Biochemist: A loop tryptophan stands out in this site on Blc, an outer membrane lipoprotein from Methylocystis.

The target sequence is: MHYRQGFFALMTCMATLASSNSAVAQGVKPIDPSRFYKGVWLEVARRPMWITDGCVVGTTQYTRGAQPNEVRVRDACRKAGPSGAETVLEGVAEILDPGVNRKLEVQYNPLLRVRYDIVDYAKDYSWFIGISSTLDNLFIYTRRPPTKDRLRALVNRARGLGYDTSTLEFPWGPAN

The starting minibinder is: MIRFRLGDYRVELTYREYEEDGERQYEIRVRVYDDNGRERSFIRVRSENPAEAFEEFIKLILFAFS

Predicted starting complex, target first:
């Protein structure tokens, strides 16, 4: 009957299973919003959308809003080169998962809310990979223009996460 | 400037022409404010070609307000 060690091991296993899976096994590394949701990100890859057709040198700029979870988002690009139309669209965003800071909802007007998820990012915040279920899109952002090899590695990383990268556009191209 | 309301939001539309680096620029702006006077959204298109500025502006409006 002392082989109720299976029961205590089961209770230990149950406690181990329950406790070992919550915080540690998820491997979630919270985004530091003071570093991530600040400054300019270069949109180095995106899926095609009619609104961004012809966009080059696309950027997203984040600034923190008045509220703790509020982020102001400024999306900008140039159409068809340096002398083309400059387009800017700004919205106010909310971080939906405070403490983890990987889910952003941007309101671009009274009726349009766009969900973005940060699915992967560099520890030094030099790049991130995001998706939008609202736009059915996949994005890769970097702080600085990447080399061709670096861009290819990031695309491969997004594909390794299970995303379809076959239609990605590269509005910045590789760095010189 | 053109001002109008969209539900509880106030909208300001501005059109400008000016010279920059010797080139004529055509700029269309929209600012959207909530009831507290906070700017919630902003659109700007600027181009050396006025037809292009209008076309791109309409696309942004359709995206943002649809």
């Amino acid at each position: 009957m002392h082989y109720r060690q299976g029961f205590f091991a089961l209770m230990t296993c149950m406690a181990t299973l329950a406790s070992s899976n919550s915080a540690v096994a998820q491997g979630v590394k919270p985004i530091d919003p003071s570093r991530f949701y600040k400054g300019v990100w270069l949109e180095v890859a995106r899926r095609p959308m009619w609104i961004t057709d012809g966009c080059v040198v696309g950027t997203t700029q984040y600034t923190r809003g008045a509220q703790p979870n509020e982020v102001r988002v400024r999306d900008a690009c140039r159409k068809a080169g340096p002398s083309g139309a400059e387009t800017v669209l700004e919205g106010v965003a909310e971080i939906l998962d405070p403490g983890v800071n990987r889910k952003l909802e941007v309101q671009y007007n009274p009726l349009l809310r766009v969900r973005y998820d940060i699915v992967d990012y560099a520890k030094d915040y030099s790049w991130f990979i995001g998706i939008s279920s609202t736009l059915d899109n996949l994005f890769i952002y970097t702080r600085r223009p990447p080399t061709k090899d670096r861009l290819r590695a990031l695309v491969n990383r997004a594909r390794g996460l299970g995303y379809d990268t076959s239609t990605l556009e590269f509005p910045w191209g590789p760095a010189n | 400037m053109i001002r109008f309301r969209l539900g509880d939001y106030r909208v300001e539309l501005t059109y400008r022409e000016y010279e920059e680096d010797g080139e004529r620029q055509y700029e269309i702006r929209v600012r959207v404010y909530d009831d507290n006077g906070r700017e919630r959204s902003f659109i700007r298109v600027r181009s050396e070609n006025p037809a292009e500025a209008f076309e791109e502006f309409i696309k942004l409006i359709l995206f943002a307000f649809s």

How do they meet?

Structural biologist: Every structure and outcome here is computed, with no binding measured. That tryptophan, target W50, lies against the binder's helix, as do target I51 and L112. The binder's fourth strand pairs backbone to backbone with target E86 through V92.

Biochemist: The first step is R44Y/E56T. Binder R44 and E56 form salt bridges with target E86 and K79, respectively. What happens?

Structural biologist: The variant is predicted to bind much more weakly. Y44 keeps the backbone bond to target V88 and T56 touches target T87, but both bridges disappear, which probably explains the cost.

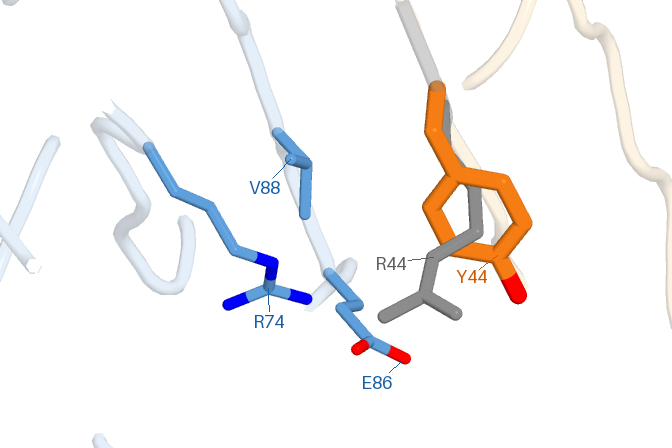
R44Y beside target R74, E86 and V88, with the old side chain gray, the new one orange and target residues blue. Each close-up shows one of several predicted models, with close polar atoms joined by dashes; some don't hold up in repeat predictions, and the text doesn't count them.

Biochemist: Back on the starting design, what about R38K/V45Y? R38 pairs with target E70, and V45 rests on target T87.

Structural biologist: That is predicted to impair binding severely. No reliable binding arrangement emerges; tyrosine may crowd the paired strands, though the lysine could also contribute.

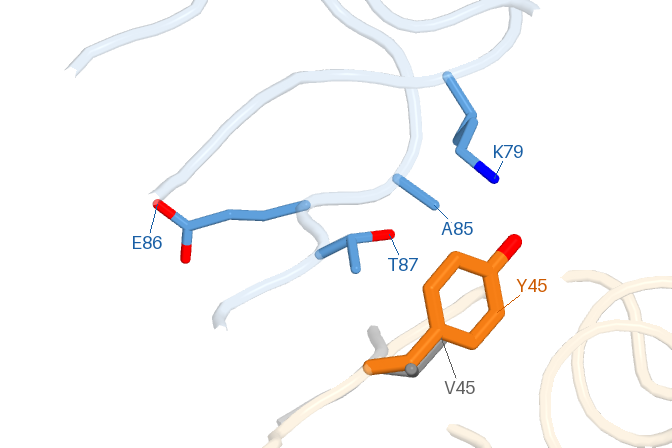
V45Y near target K79, A85, E86 and T87.

Biochemist: I43V/R44W/F65A changes residues that contact target L89, E86 and N109, in that order. How does it fare?

Structural biologist: It is predicted to bind far more weakly, and its placement is uncertain. Trimming two hydrophobic side chains while removing a salt bridge may leave too little grip.

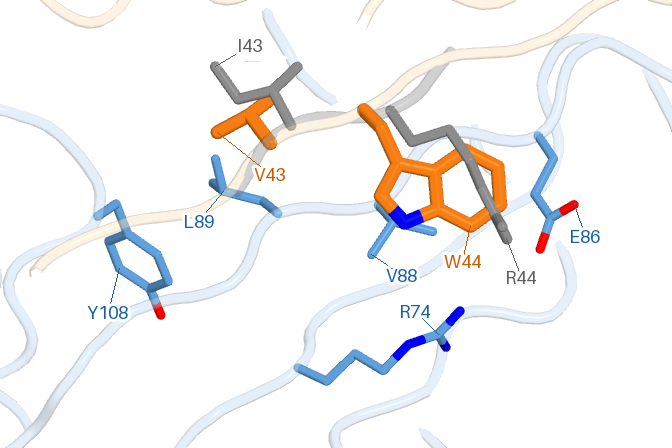
R44W and I43V with target R74, E86, V88 and L89.

Biochemist: And D8K/E56D/A64S? D8 has no stable target partner, E56 pairs with target K79, and A64's backbone bonds to target N109.

Structural biologist: Together they are predicted to impair binding greatly. There is no dependable complex to inspect. The shorter aspartate might reach K79 poorly, but any of the changes could matter.

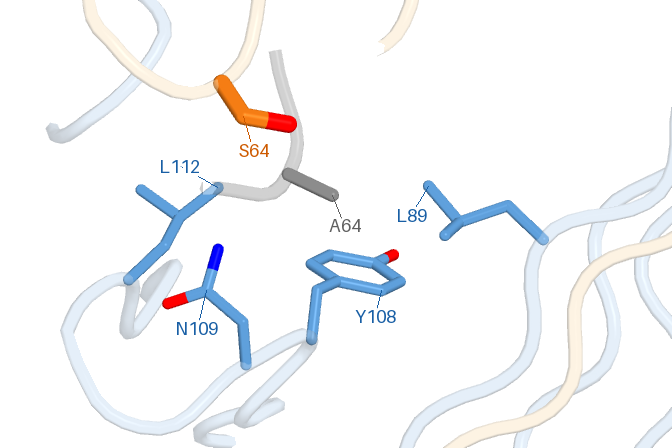
A64S overlaid on the earlier pose, near target L89, N109 and L112.

Biochemist: In V45R/E52W/F63D, the first two residues touch target T87 and A85, while F63 sits among target I51, L89, L112 and L135. What follows?

Structural biologist: This design is predicted to bind much more weakly and cannot be placed with confidence. Putting aspartate in a hydrophobic pocket is a likely penalty, although it isn't tested alone.

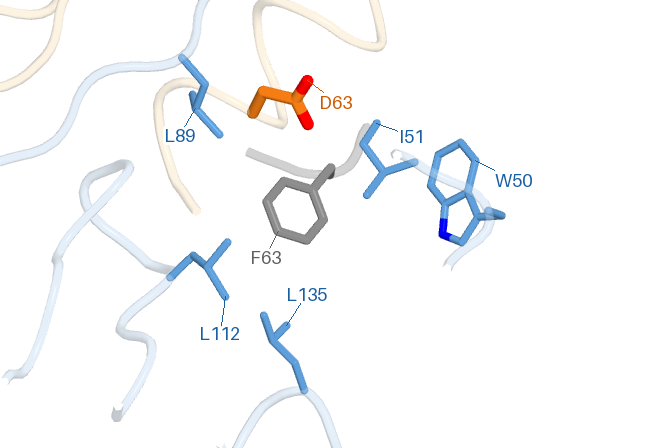
F63D overlaid on the earlier pose, among target W50, I51, L89, L112 and L135.

Biochemist: E48S/F63W changes that same pocket residue, plus a binder loop residue with no lasting target contact. Any effect?

Structural biologist: Predicted binding is about the same, so the starting design stays. W63 keeps target I51, L89 and L112 and trades L135 for Y108. The pocket seems to accept another aromatic ring.

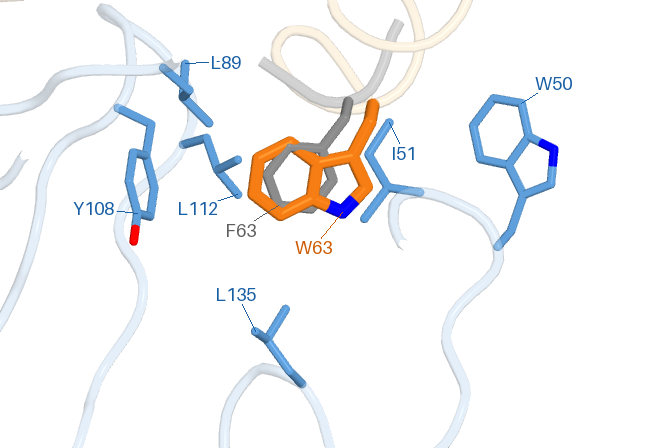
F63W among target I51, L89, Y108, L112 and L135.

Biochemist: What of Y9I/S47N? Y9 lies against target P110, and S47 against target A85.

Structural biologist: The pair is predicted to impair binding sharply. With no trustworthy placement, I can only suggest that losing an aromatic ring against proline hurts, or that asparagine fits poorly.

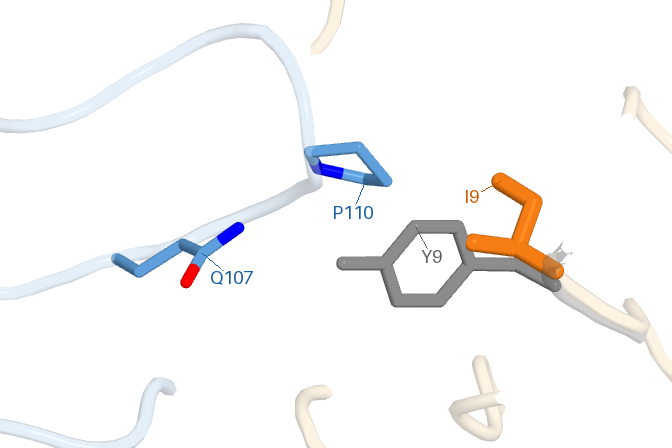
Y9I beside target Q107 and P110.

Biochemist: Next is R46N/A64T. R46 holds target E86 through both backbone and side chain, and A64 has its backbone bond to target N109.

Structural biologist: It is predicted to bind more weakly. T64 adds a hydrogen bond to N109 and touches target L89 and L112, but N46 retains only the backbone bond. The lost salt bridge and packing may outweigh those gains.

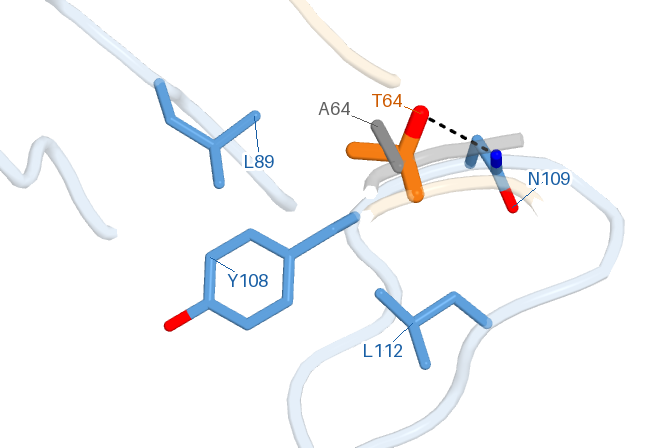
A64T with target L89, Y108, N109 and L112.

Biochemist: How about F42L/I58A? F42 covers target V88 and E90, while I58, in the helix, has no regular target contact.

Structural biologist: This is predicted to improve binding, and becomes the running best. L42 keeps the packing and backbone bond at E90 but leaves V88. Binder V32 now reaches target P110, and binder F63 reaches target W50. Smaller side chains may let the binder settle differently, though neither change can be credited alone.

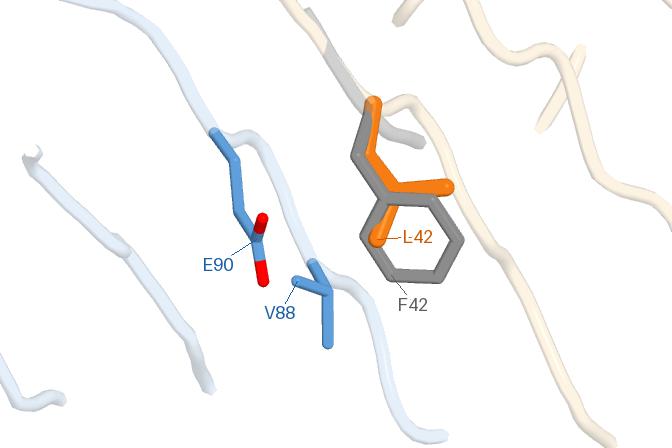
F42L beside target V88 and E90.

Biochemist: On that background comes E39L/L62P. E39 bonds through its backbone to target R72 and sits near the similarly charged target E90; L62 grazes target W50.

Structural biologist: The result is predicted to bind far more weakly. L39 keeps the backbone bond and P62 meets W50, but binder K59 loses W50 and binder F63 loses target L135. Proline plausibly distorts the helix carrying them.

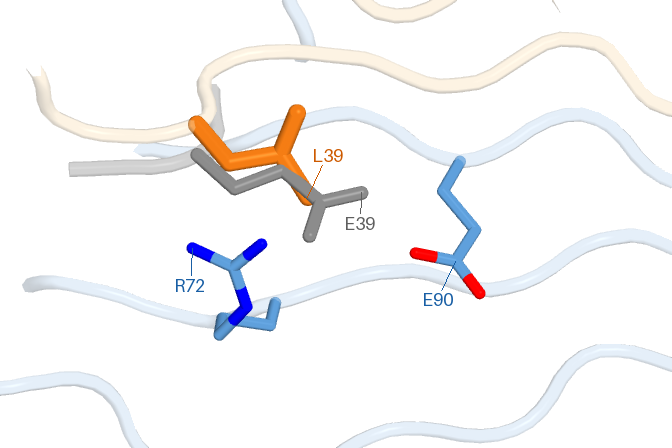
E39L near target R72 and E90.

Biochemist: E39Q/S66Q replaces the same glutamate near target E90, along with the binder's terminal serine, which has no steady partner. What is expected?

Structural biologist: It is predicted to bind more tightly, and both changes carry forward. Q39 keeps its bond to target R72 and adds a hydrogen bond to E90, while Q66 stays unengaged. Replacing repulsion with a polar bond is the likely reason, though that change isn't isolated.

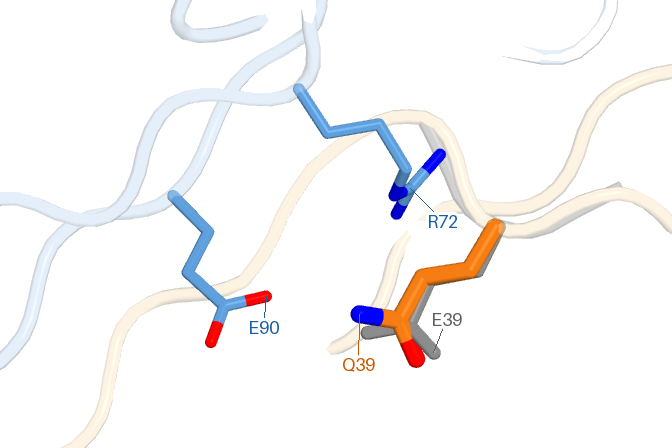
E39Q near target R72 and E90.

Biochemist: Then L42V/Q66F? L42 lies against target E90 and bonds to its backbone; Q66 is that unengaged end.

Structural biologist: These are predicted to impair binding. V42 keeps the same contacts and F66 finds no stable partner, but binder Q39 loses its bond to E90. That loss, or an exposed phenylalanine, may be responsible.

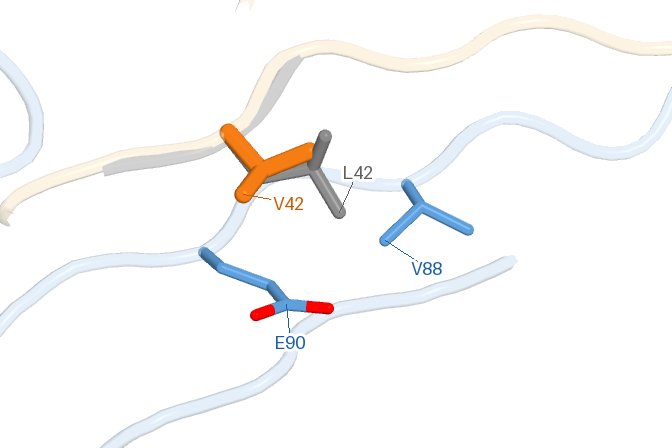
L42V beside target V88 and E90.

Biochemist: Consider I43L/L60Y. I43 touches target L89, and L60 touches target I51 and T87.

Structural biologist: Predicted binding hardly moves, so neither is kept. Both new residues retain those partners. Elsewhere, binder L6 gains target P110 while binder F63 loses target L89, among other shifts that may cancel out.

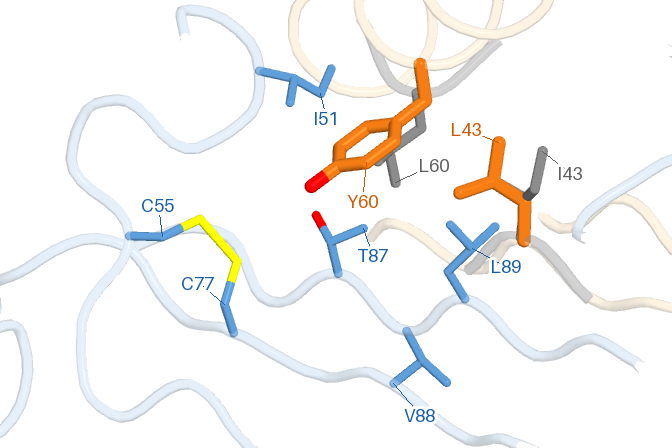
L60Y and I43L with target I51, T87, V88 and L89.

Biochemist: What about F63Y/A64I, with F63 in the pocket beside target W50 and A64 bonded to target N109?

Structural biologist: It is predicted to bind about as tightly as the running best, which stands. Y63 loses target L89 and L135, while I64 picks up L89 and keeps the backbone bond. The packing seems merely redistributed.

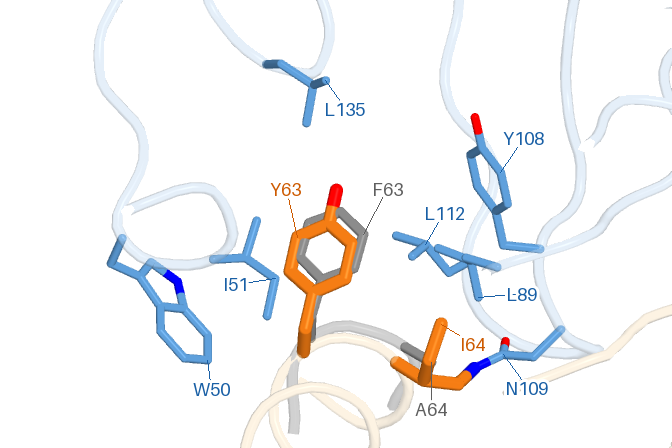
F63Y and A64I among target W50, I51, L89, N109 and L112.

Biochemist: V30T/V32S alters the binder's third strand. V30 makes no consistent target contact, and V32 touches target P110. Does it matter?

Structural biologist: Binding is predicted to be essentially unchanged, and the pair is left behind. Neither new residue holds the target, but binder L6 now meets P110, perhaps compensating.

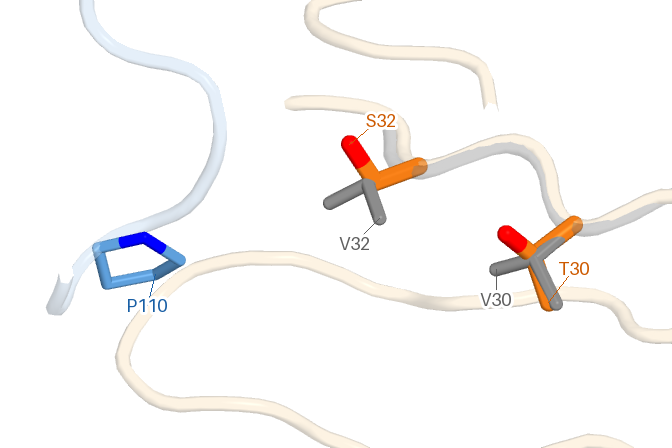
V32S and V30T with target P110.

Biochemist: And K59M/F63M? K59 rests on target W50 near the positive target K79, and F63 fills the adjoining pocket.

Structural biologist: That combination is predicted to impair binding heavily. M59 has no persistent target contact, and M63 keeps only target W50 and I51. Flexible methionine probably fills the pocket less well than a ring, and losing the lysine's packing may add to the cost.

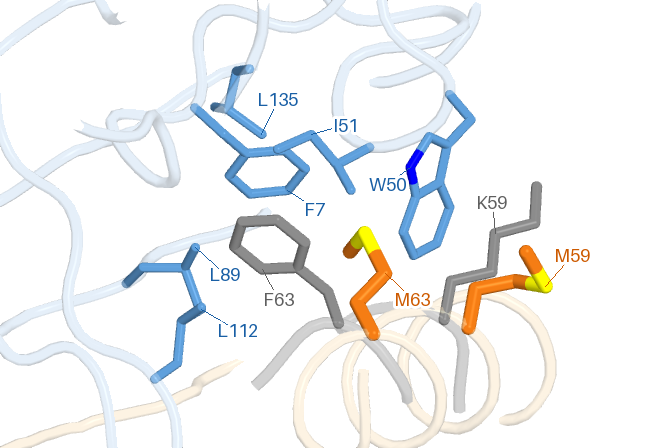
F63M and K59M with target W50, I51, L89, L112 and L135.

Biochemist: Now R38F/V45R/F65Q. Here R38 only brushes target A66, V45 lies on target T87, and F65 skims target N109.

Structural biologist: The variant is predicted to bind much more weakly, with no reliable geometry to explain why. Each large replacement of V45 has accompanied such a result, suggesting limited room, but always alongside other changes.

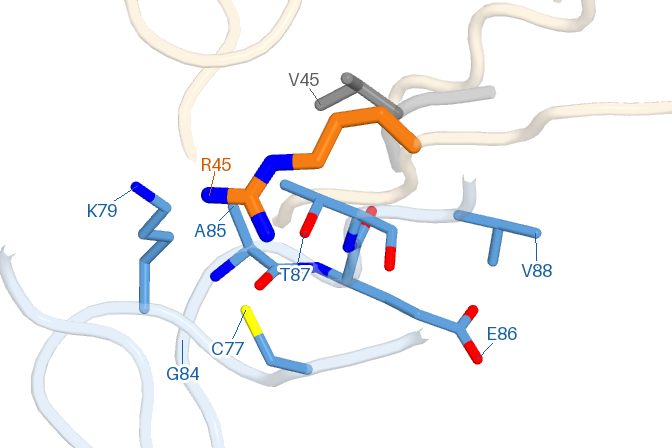
V45R overlaid on the earlier pose, near target K79, A85 and T87.

Biochemist: What does V32S/I43L/L60H do? V32 touches target P110, I43 target L89, and L60 target I51 and T87.

Structural biologist: It is predicted to improve binding and becomes the running best. S32 and L43 keep those partners, while H60 spans I51, T87 and L89. Binder L6 gains target P110 and L111, and binder Y9 bonds to target Q107, although binder Q39 loses its bond to target E90. V32S and I43L each appeared in neutral steps, so histidine may be the difference, or the combination may matter.

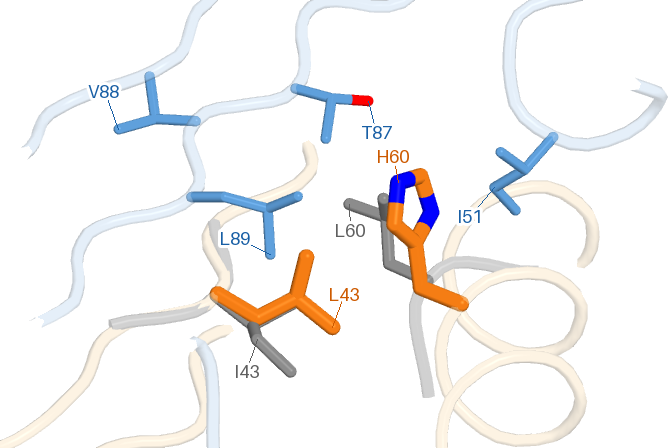
L60H and I43L with target I51, T87, V88 and L89.

Biochemist: Which design is best overall?

Structural biologist: That one, carrying V32S/E39Q/F42L/I43L/I58A/L60H/S66Q. It is predicted to bind much more tightly than the start.

Its sequence is: MIRFRLGDYRVELTYREYEEDGERQYEIRVRSYDDNGRQRSLLRVRSENPAEAFEEFAKHILFAFQ

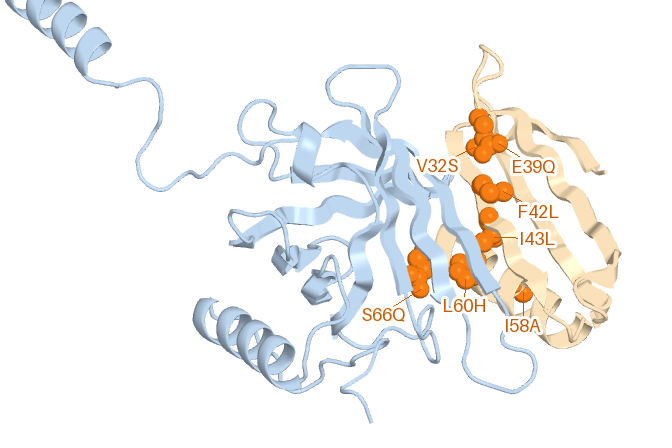
The whole final complex, with the target pale blue, the binder pale orange and side chains that differ from the start as orange spheres.

Biochemist: So what does this target want from a binder?

Structural biologist: The predictions favor a strand paired with target E86, V88 and E90, flanked by complementary charges: binder R44 and R46 for target E86, binder R38 and R40 for target E70, and binder E56 for target K79. The best design has a neutral, polar residue at binder position 39, leucines at 42 and 43, and a small side chain at 45.

On the binder's helix, they favor an aromatic ring at 63 for the pocket of target W50, I51, L112 and L135, with binder K59 against W50 and binder H60 across target I51, T87 and L89. Binder L6 and Y9 cover target P110.

They argue against removing the salt bridges to target E86 and K79 and, in the binder, against bulk at 45, proline in the helix, and a charged or flexible residue at 63. Because the changes came in groups, each of these preferences remains an inference.